Stepwise edits to a nanobody against a Bacillota nuclease-domain protein

The target was the Phage-Barnase-EndoU-ColicinE5/D-RelE like nuclease 4 domain-containing protein from Bacillota. Each chain is numbered sequentially from its first residue.

Target sequence: MVEQSFKERVRLKLMNCAVLYYELLVQKDYLIFSREFKYQKYYIVSAFEDNFLHLTGVHTNLQAKNFFEKCYQKTLEDGDFEINDKSQKGSVRRKMSVLENAIQIFSSEAIVVEENFNKNRISCSFASSDKVCTIGFTKTKLAKPQTILKGYQLHDEVKVDLILSRNKGETDFQTVVYNTLDMTLEECMELIKTK

Starting nanobody, the first working design: DVQLVESGGGLVQPGGSLRLSCAASGRNFSRRLMGWFRQAPGKAREFVVAIRFNVAMNDAVSLEGRFTISRDNAKNTVYLQINSLRPEDTAVYYCASGRPGGGGWSSERERYDYWGQGTLVTVSS

Every structure described here, and every gain, loss or neutral effect, is a computational estimate and not a laboratory measurement.

1. The first candidate carried Gly103Trp, in CDR3. Gly103 had made only slight contact with the target's Ser97, Asn101 and Val132. Predicted binding of the binder after Gly103Trp was far worse than that of the working design, which was kept. The model found no dependable position for the new side chain. The large, rigid indole was probably too bulky for a place that glycine had occupied almost without contact.

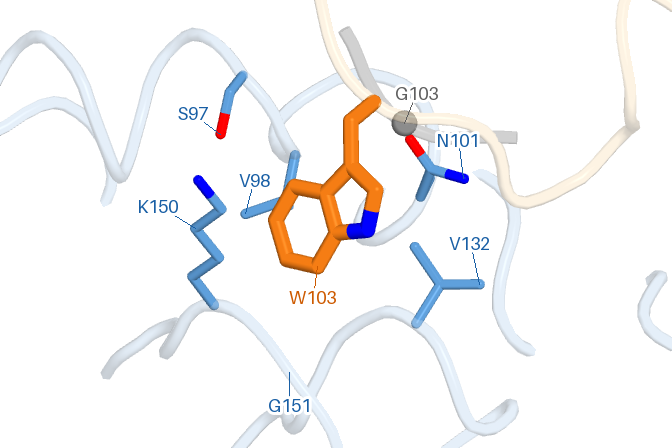
Close-up of Gly103Trp, with the old side chain in gray, the new one in orange, and target residues including Ser97, Asn101, Val132 and Lys150 in blue. These views use one predicted model apiece and draw its polar contacts as dashes; the text goes by what most predictions agree on, which may be fewer bonds.

2. The next candidate carried Gly101Trp, also in CDR3. The backbone of Gly101 had hydrogen-bonded to the target's Asn101. Computed scoring of Gly101Trp against the target placed it below the working design, which again stood. The tryptophan could not be placed with confidence, and the backbone hydrogen bond was no longer seen. A bulky aromatic group may have been hard to fit among the polar target residues nearby.

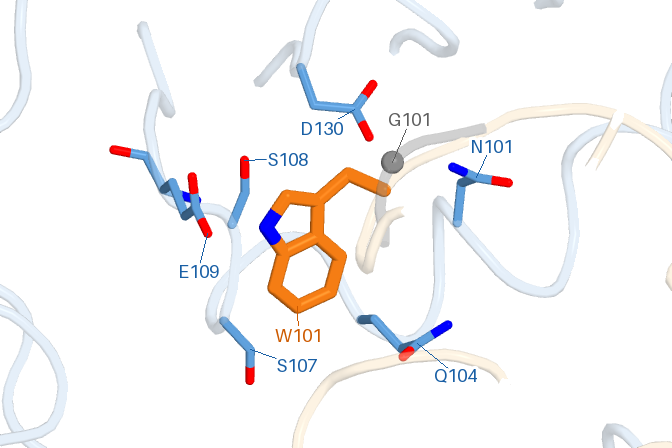
Close-up of Gly101Trp near the target's Asn101, Gln104, Ser107 and Asp130.

3. The same glycine, with its backbone hydrogen bond to the target's Asn101, was then edited to asparagine: Gly101Asn. Predicted binding to the target after this edit was improved, tentatively, and Gly101Asn was carried into the working design. The new residue kept the backbone hydrogen bond and added side-chain contact with the target's Asp130, while the binder's Arg52 no longer packed against the target's Gln104. A small polar side chain probably suited these polar surroundings.

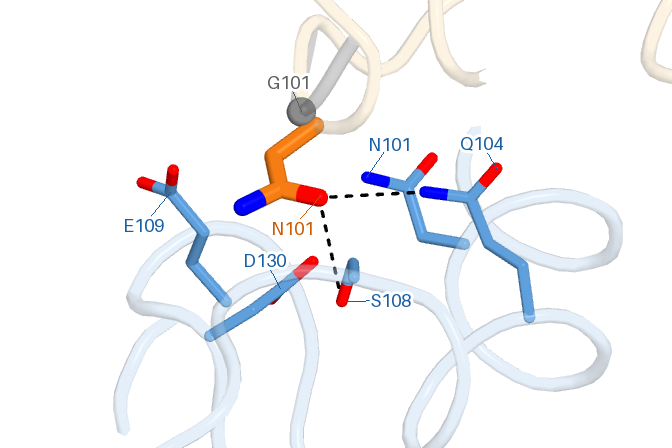
Close-up of Gly101Asn near the target's Asn101, Gln104 and Asp130.

4. This candidate combined Asn54Val, in CDR2, with Gly103Asn. Asn54 had held no steady contact with the target, and Gly103 had only grazed Ser97, Asn101 and Val132. Introducing Asn54Val/Gly103Asn into the binder greatly decreased its predicted affinity for the target, and neither edit was kept. Val54 still made no steady contact, while Asn103 rested against the target's Val132. Elsewhere, the binder's Asp59 gained a hydrogen bond to the target's Gln4, but Phe53 lost its packing on Leu20 and the backbone of Gly104 lost its hydrogen bond to Lys13. Those losses may have contributed, though the pair does not show which edit was responsible.

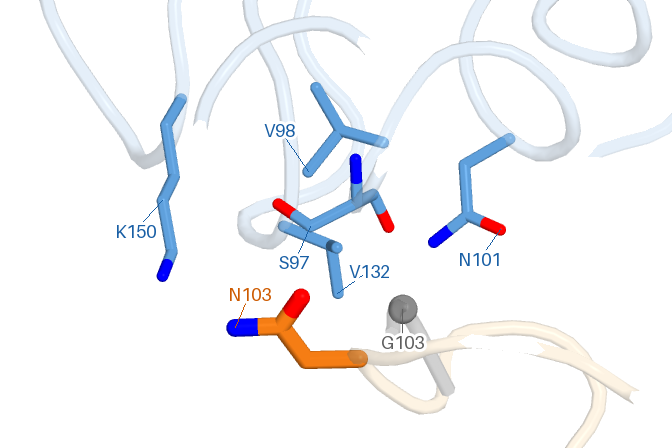
Close-up of Gly103Asn near the target's Ser97, Asn101, Val132 and Lys150.

5. Asn54Asp was tried alone, at a position that had no steady contact with the target. The Asn54Asp variant was set against the working design, and its predicted binding was found to be inferior; Asn54 stayed. The aspartate made no steady contact either, so the modelled contacts do not explain the decline.

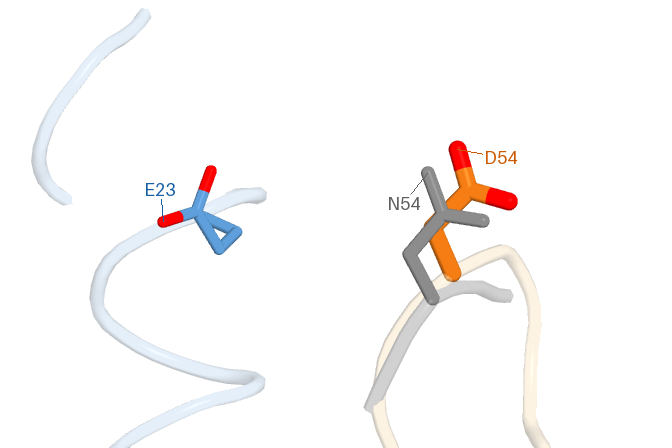
Close-up of Asn54Asp, with the target's Glu23 drawn.

6. Phe53Arg replaced a CDR2 phenylalanine that had packed against the target's Leu20, Leu24 and Gln104. Predicted binding of the binder after Phe53Arg was far worse than that of the working design, so Phe53 was retained. The arginine had no reliable modelled placement. A charged side chain is a poor substitute for an aromatic ring beside leucines, which probably accounts for much of the loss.

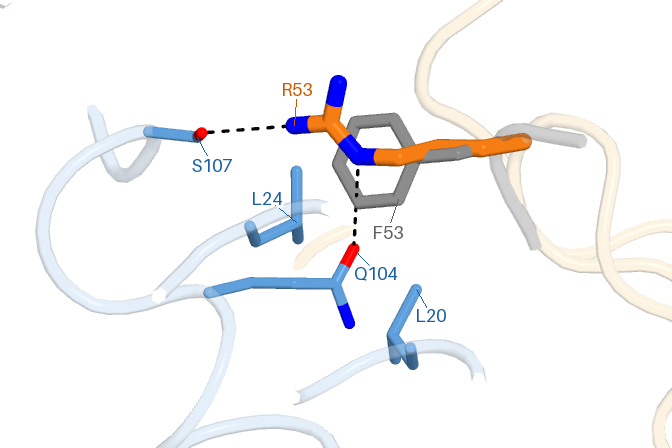
Close-up of Phe53Arg near the target's Leu20, Leu24, Gln104 and Ser107.

7. Met57Leu, in CDR2, replaced a methionine that had packed on the target's Asn16 and Glu100. Computed scoring of Met57Leu against the target placed it far below the working design, and the edit was dropped. Leu57 still packed on Asn16 but no longer on Glu100. The binder's Arg52 regained packing on Gln104, while Gly104 lost its backbone hydrogen bond to Lys13. Leucine is also nonpolar, so a change in polarity cannot be the reason, and these modest shifts do not fully explain so large a drop.

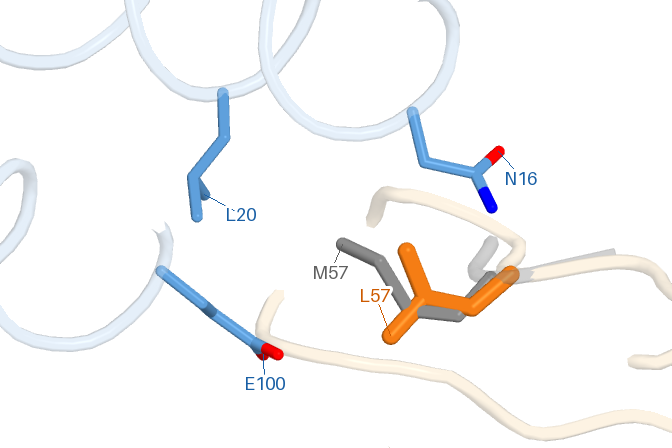
Close-up of Met57Leu near the target's Asn16, Leu20 and Glu100.

8. Asn58Ser, in CDR2, was combined with Gly103Arg. The backbone of Asn58 had hydrogen-bonded to the target's Asn16, and Gly103 had made only its slight contacts. Predicted binding to the target after Asn58Ser/Gly103Arg was reduced, tentatively, and the working design was unchanged. Ser58 preserved the backbone hydrogen bond. Arg103 lay against the target's Val132 and Lys150, and repulsion between its positive charge and that of Lys150 is a plausible cost, although the edits were not separated.

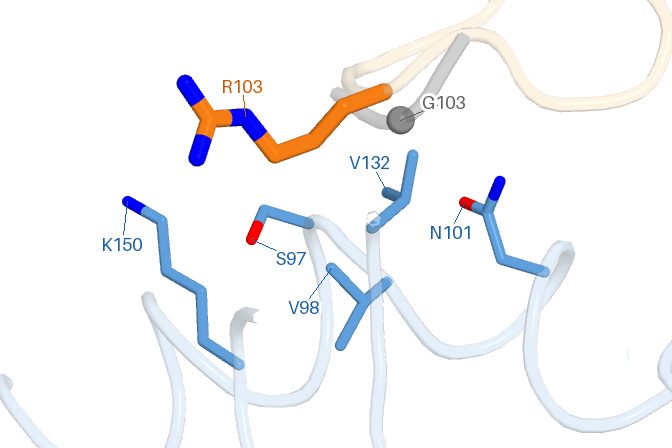
Close-up of Gly103Arg near the target's Ser97, Asn101, Val132 and Lys150.

9. Gly103Leu placed a nonpolar side chain at the same lightly contacting glycine. Introducing Gly103Leu into the binder left its predicted affinity for the target about unchanged, and the working design kept glycine. Leu103 packed on the target's Val132 and Lys150, and the binder's Asn101 also reached Val132. In exchange, Gly104 lost its backbone hydrogen bonds with Lys13 and Ser97. The added nonpolar contact may have been offset by those losses.

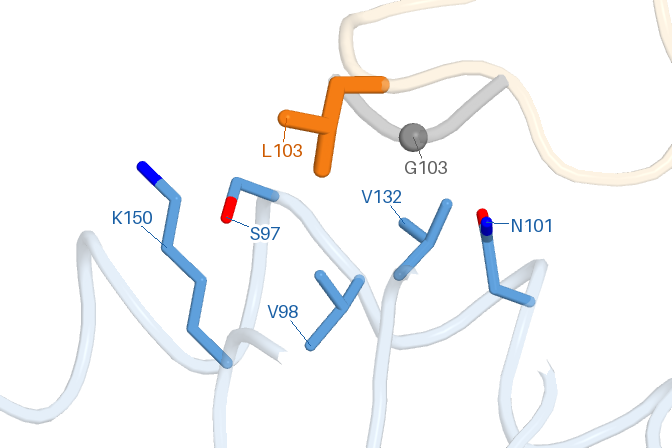
Close-up of Gly103Leu near the target's Ser97, Asn101, Val132 and Lys150.

10. Arg52Asn and Asn58Val were introduced together in CDR2. Arg52 had formed a salt bridge with the target's Glu100 and a hydrogen bond to Gln104, while the backbone of Asn58 had hydrogen-bonded to Asn16. The Arg52Asn/Asn58Val variant was set against the working design, and its predicted binding was found to be far superior; both edits were carried forward. Asn52 gave up the salt bridge but hydrogen-bonded to both Glu100 and Gln104, and Val58 kept the backbone hydrogen bond. The shorter, neutral asparagine may have met these polar partners more comfortably, but the gain cannot be divided between the edits.

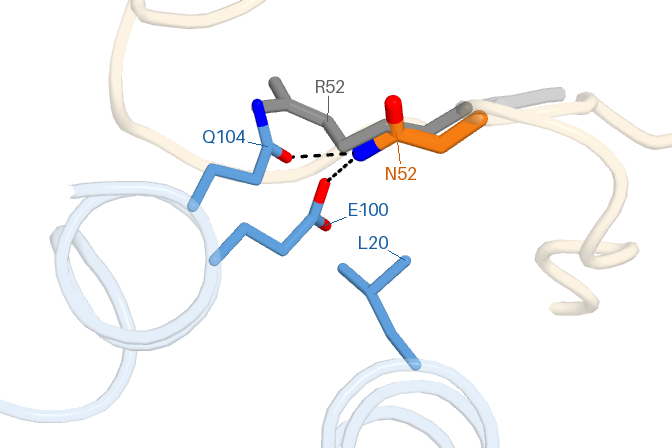
Close-up of Arg52Asn near the target's Leu20, Glu100 and Gln104.

11. Asn101Phe/Gly102Asn altered neighboring CDR3 positions. The backbone of the binder's Asn101 had hydrogen-bonded to the target's Asn101, which Gly102 had merely brushed. Predicted binding of the binder after Asn101Phe/Gly102Asn was worse than that of the working design, and both edits were set aside. Phe101 kept the backbone hydrogen bond and packed on the target's Gln104, Ser107 and Ser108; Asn102 lay only lightly near Asn101 and Val132. The binder's Arg111 gained a salt bridge with Glu100, but Pro100 lost its backbone hydrogen bond to Gln104. An aromatic ring among polar side chains may have been a poor exchange, though the edits were not tested apart.

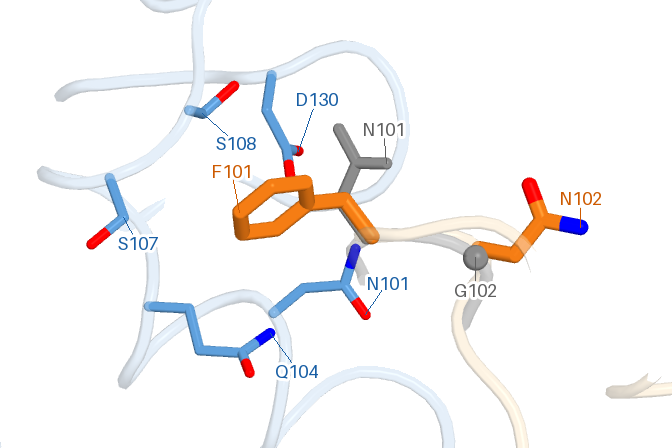
Close-up of Asn101Phe/Gly102Asn near the target's Asn101, Gln104, Ser107 and Asp130.

12. Ser106Arg changed a CDR3 serine that had made only marginal contact with the target's Glu100. Computed scoring of Ser106Arg against the target placed it far below the working design, and Ser106 remained. Yet Arg106 formed a salt bridge with Glu100, as did the binder's Arg111. The listed contacts therefore do not explain the loss; evidently, a new salt bridge was no guarantee of a better prediction.

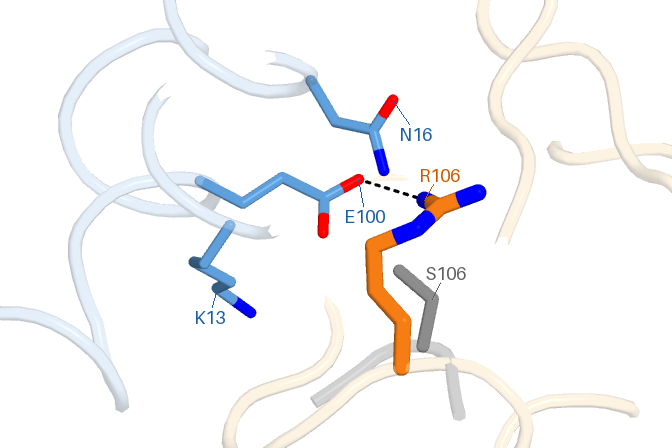
Close-up of Ser106Arg near the target's Lys13, Asn16 and Glu100.

13. Glu108Asp shortened an acidic CDR3 side chain that had formed a salt bridge with the target's Arg9. Predicted binding to the target after Glu108Asp was improved, tentatively, and the edit entered the working design. Asp108 maintained the salt bridge, and the binder's Asn101 gained a hydrogen bond to the target's Gln104. The shorter side chain may simply have fitted better while keeping the negative charge.

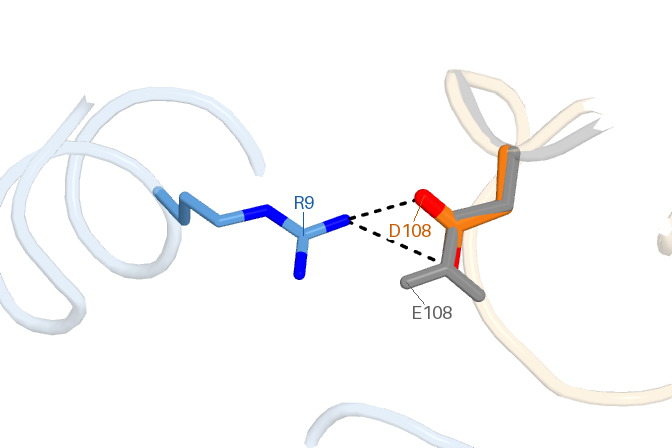
Close-up of Glu108Asp near the target's Arg9.

14. Met57Asn returned to the CDR2 methionine, which in the working design packed on the target's Asn16 and Leu20. Introducing Met57Asn into the binder greatly decreased its predicted affinity for the target, and methionine was kept. No trustworthy position emerged for the asparagine. Its short, polar side chain was probably a weak replacement for methionine beside Leu20.

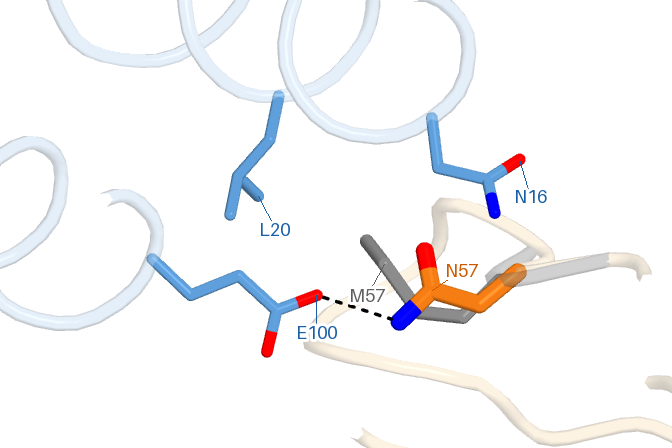
Close-up of Met57Asn near the target's Asn16, Leu20 and Glu100.

15. Met57His was tried against the same packing on the target's Asn16 and Leu20. The Met57His variant was set against the working design, and its predicted binding was found to be far inferior; Met57 stayed in place. The histidine, too, lacked a confident placement. Its polar ring probably could not reproduce methionine's flexible, nonpolar packing.

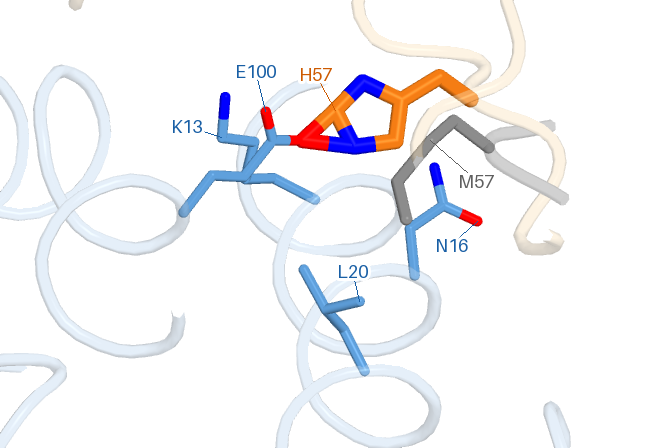
Close-up of Met57His near the target's Lys13, Asn16, Leu20 and Glu100.

16. Gly103Leu was repeated in the updated working design, where Gly103 still made only faint contact with the target's Ser97, Asn101 and Val132. Predicted binding of the binder after Gly103Leu was about on par with that of the working design, which kept its glycine. Leu103 packed on Val132, as did the binder's Asn101. Gly102 gained a backbone hydrogen bond to the target's Asn101, and Trp105 gained one to the backbone of Arg9, but the binder's Asn101 lost its hydrogen bond to Gln104. These gains and losses may have roughly balanced.

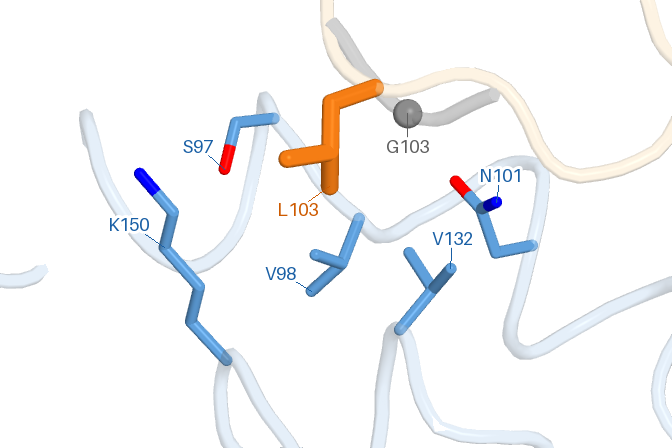
Close-up of Gly103Leu in the updated design, near the target's Ser97, Asn101, Val132 and Lys150.

17. Gly104Ala added a methyl group to a CDR3 glycine whose backbone had hydrogen-bonded to the target's Lys13 and Ser97. Computed scoring of Gly104Ala against the target placed it below the working design, and the edit was not adopted. Ala104 kept only loose contact with Lys13, Ser97 and Glu100. The binder's Asn101 packed on the target's Asn101 and Arg111 gained a salt bridge with Glu100, but Phe53 lost contact with Ser107 and Asn101 lost its hydrogen bond to Gln104. Even a methyl group may have been enough to disturb the close backbone contact.

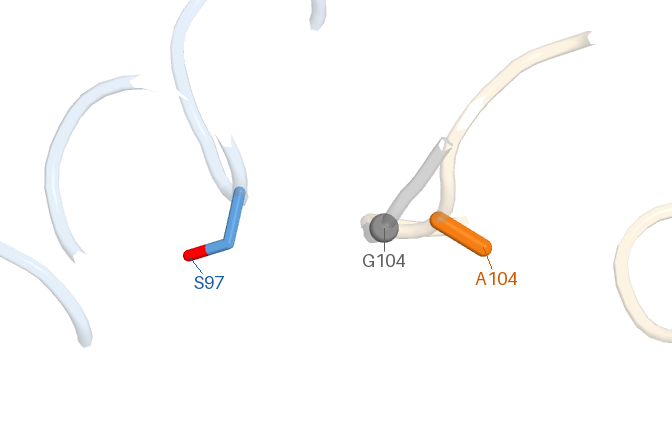
Close-up of Gly104Ala near the target's Ser97.

The best design overall was thus the one reached with Glu108Asp, which also carried Gly101Asn and Arg52Asn/Asn58Val. Its predicted binding was far better than that of the starting nanobody.

Final sequence: DVQLVESGGGLVQPGGSLRLSCAASGRNFSRRLMGWFRQAPGKAREFVVAINFNVAMVDAVSLEGRFTISRDNAKNTVYLQINSLRPEDTAVYYCASGRPNGGGWSSDRERYDYWGQGTLVTVSS

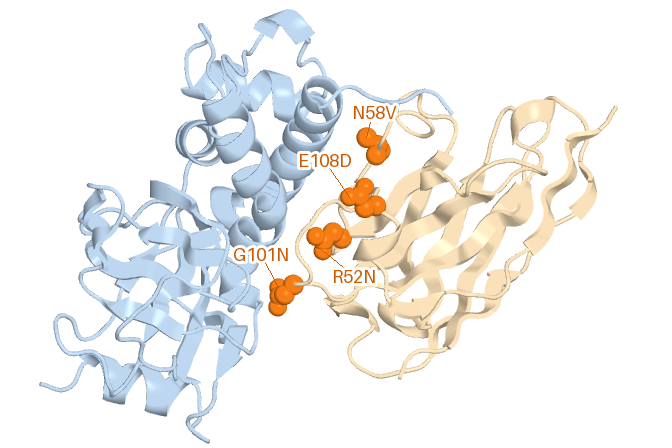
The whole final complex, with the target in pale blue, the binder in pale orange, and the side chains that differ from the start as orange spheres.

Taken together, the predictions favor a binder that presents nonpolar CDR2 side chains to the target's helices. Phe53 should remain aromatic beside Leu20 and Leu24, where arginine fared badly. Met57 is best left alone: asparagine, histidine and even leucine were all predicted to be much worse, so nonpolar character by itself is not enough. Asparagine at position 52 and valine at 58 are favored as a pair, their separate contributions unknown. Asn54 is also best retained, although the contacts do not show why.

In CDR3, the predictions favor a small polar residue at 101, near the target's Asn101, Gln104 and Asp130, over tryptophan; phenylalanine also fared worse, but only in company with Gly102Asn. Position 103 tolerated leucine without benefit and should not receive tryptophan; asparagine and arginine there were tested only within unfavorable pairs. Gly104 should stay glycine to keep its backbone close to Lys13 and Ser97. Position 108 needs an acidic side chain for Arg9, with aspartate preferred to glutamate. Arginine at 106 should be avoided despite its attraction to Glu100. Arg31, Val55 and Trp105 also contact the target in the final model, but they were never edited, so their importance remains an expectation.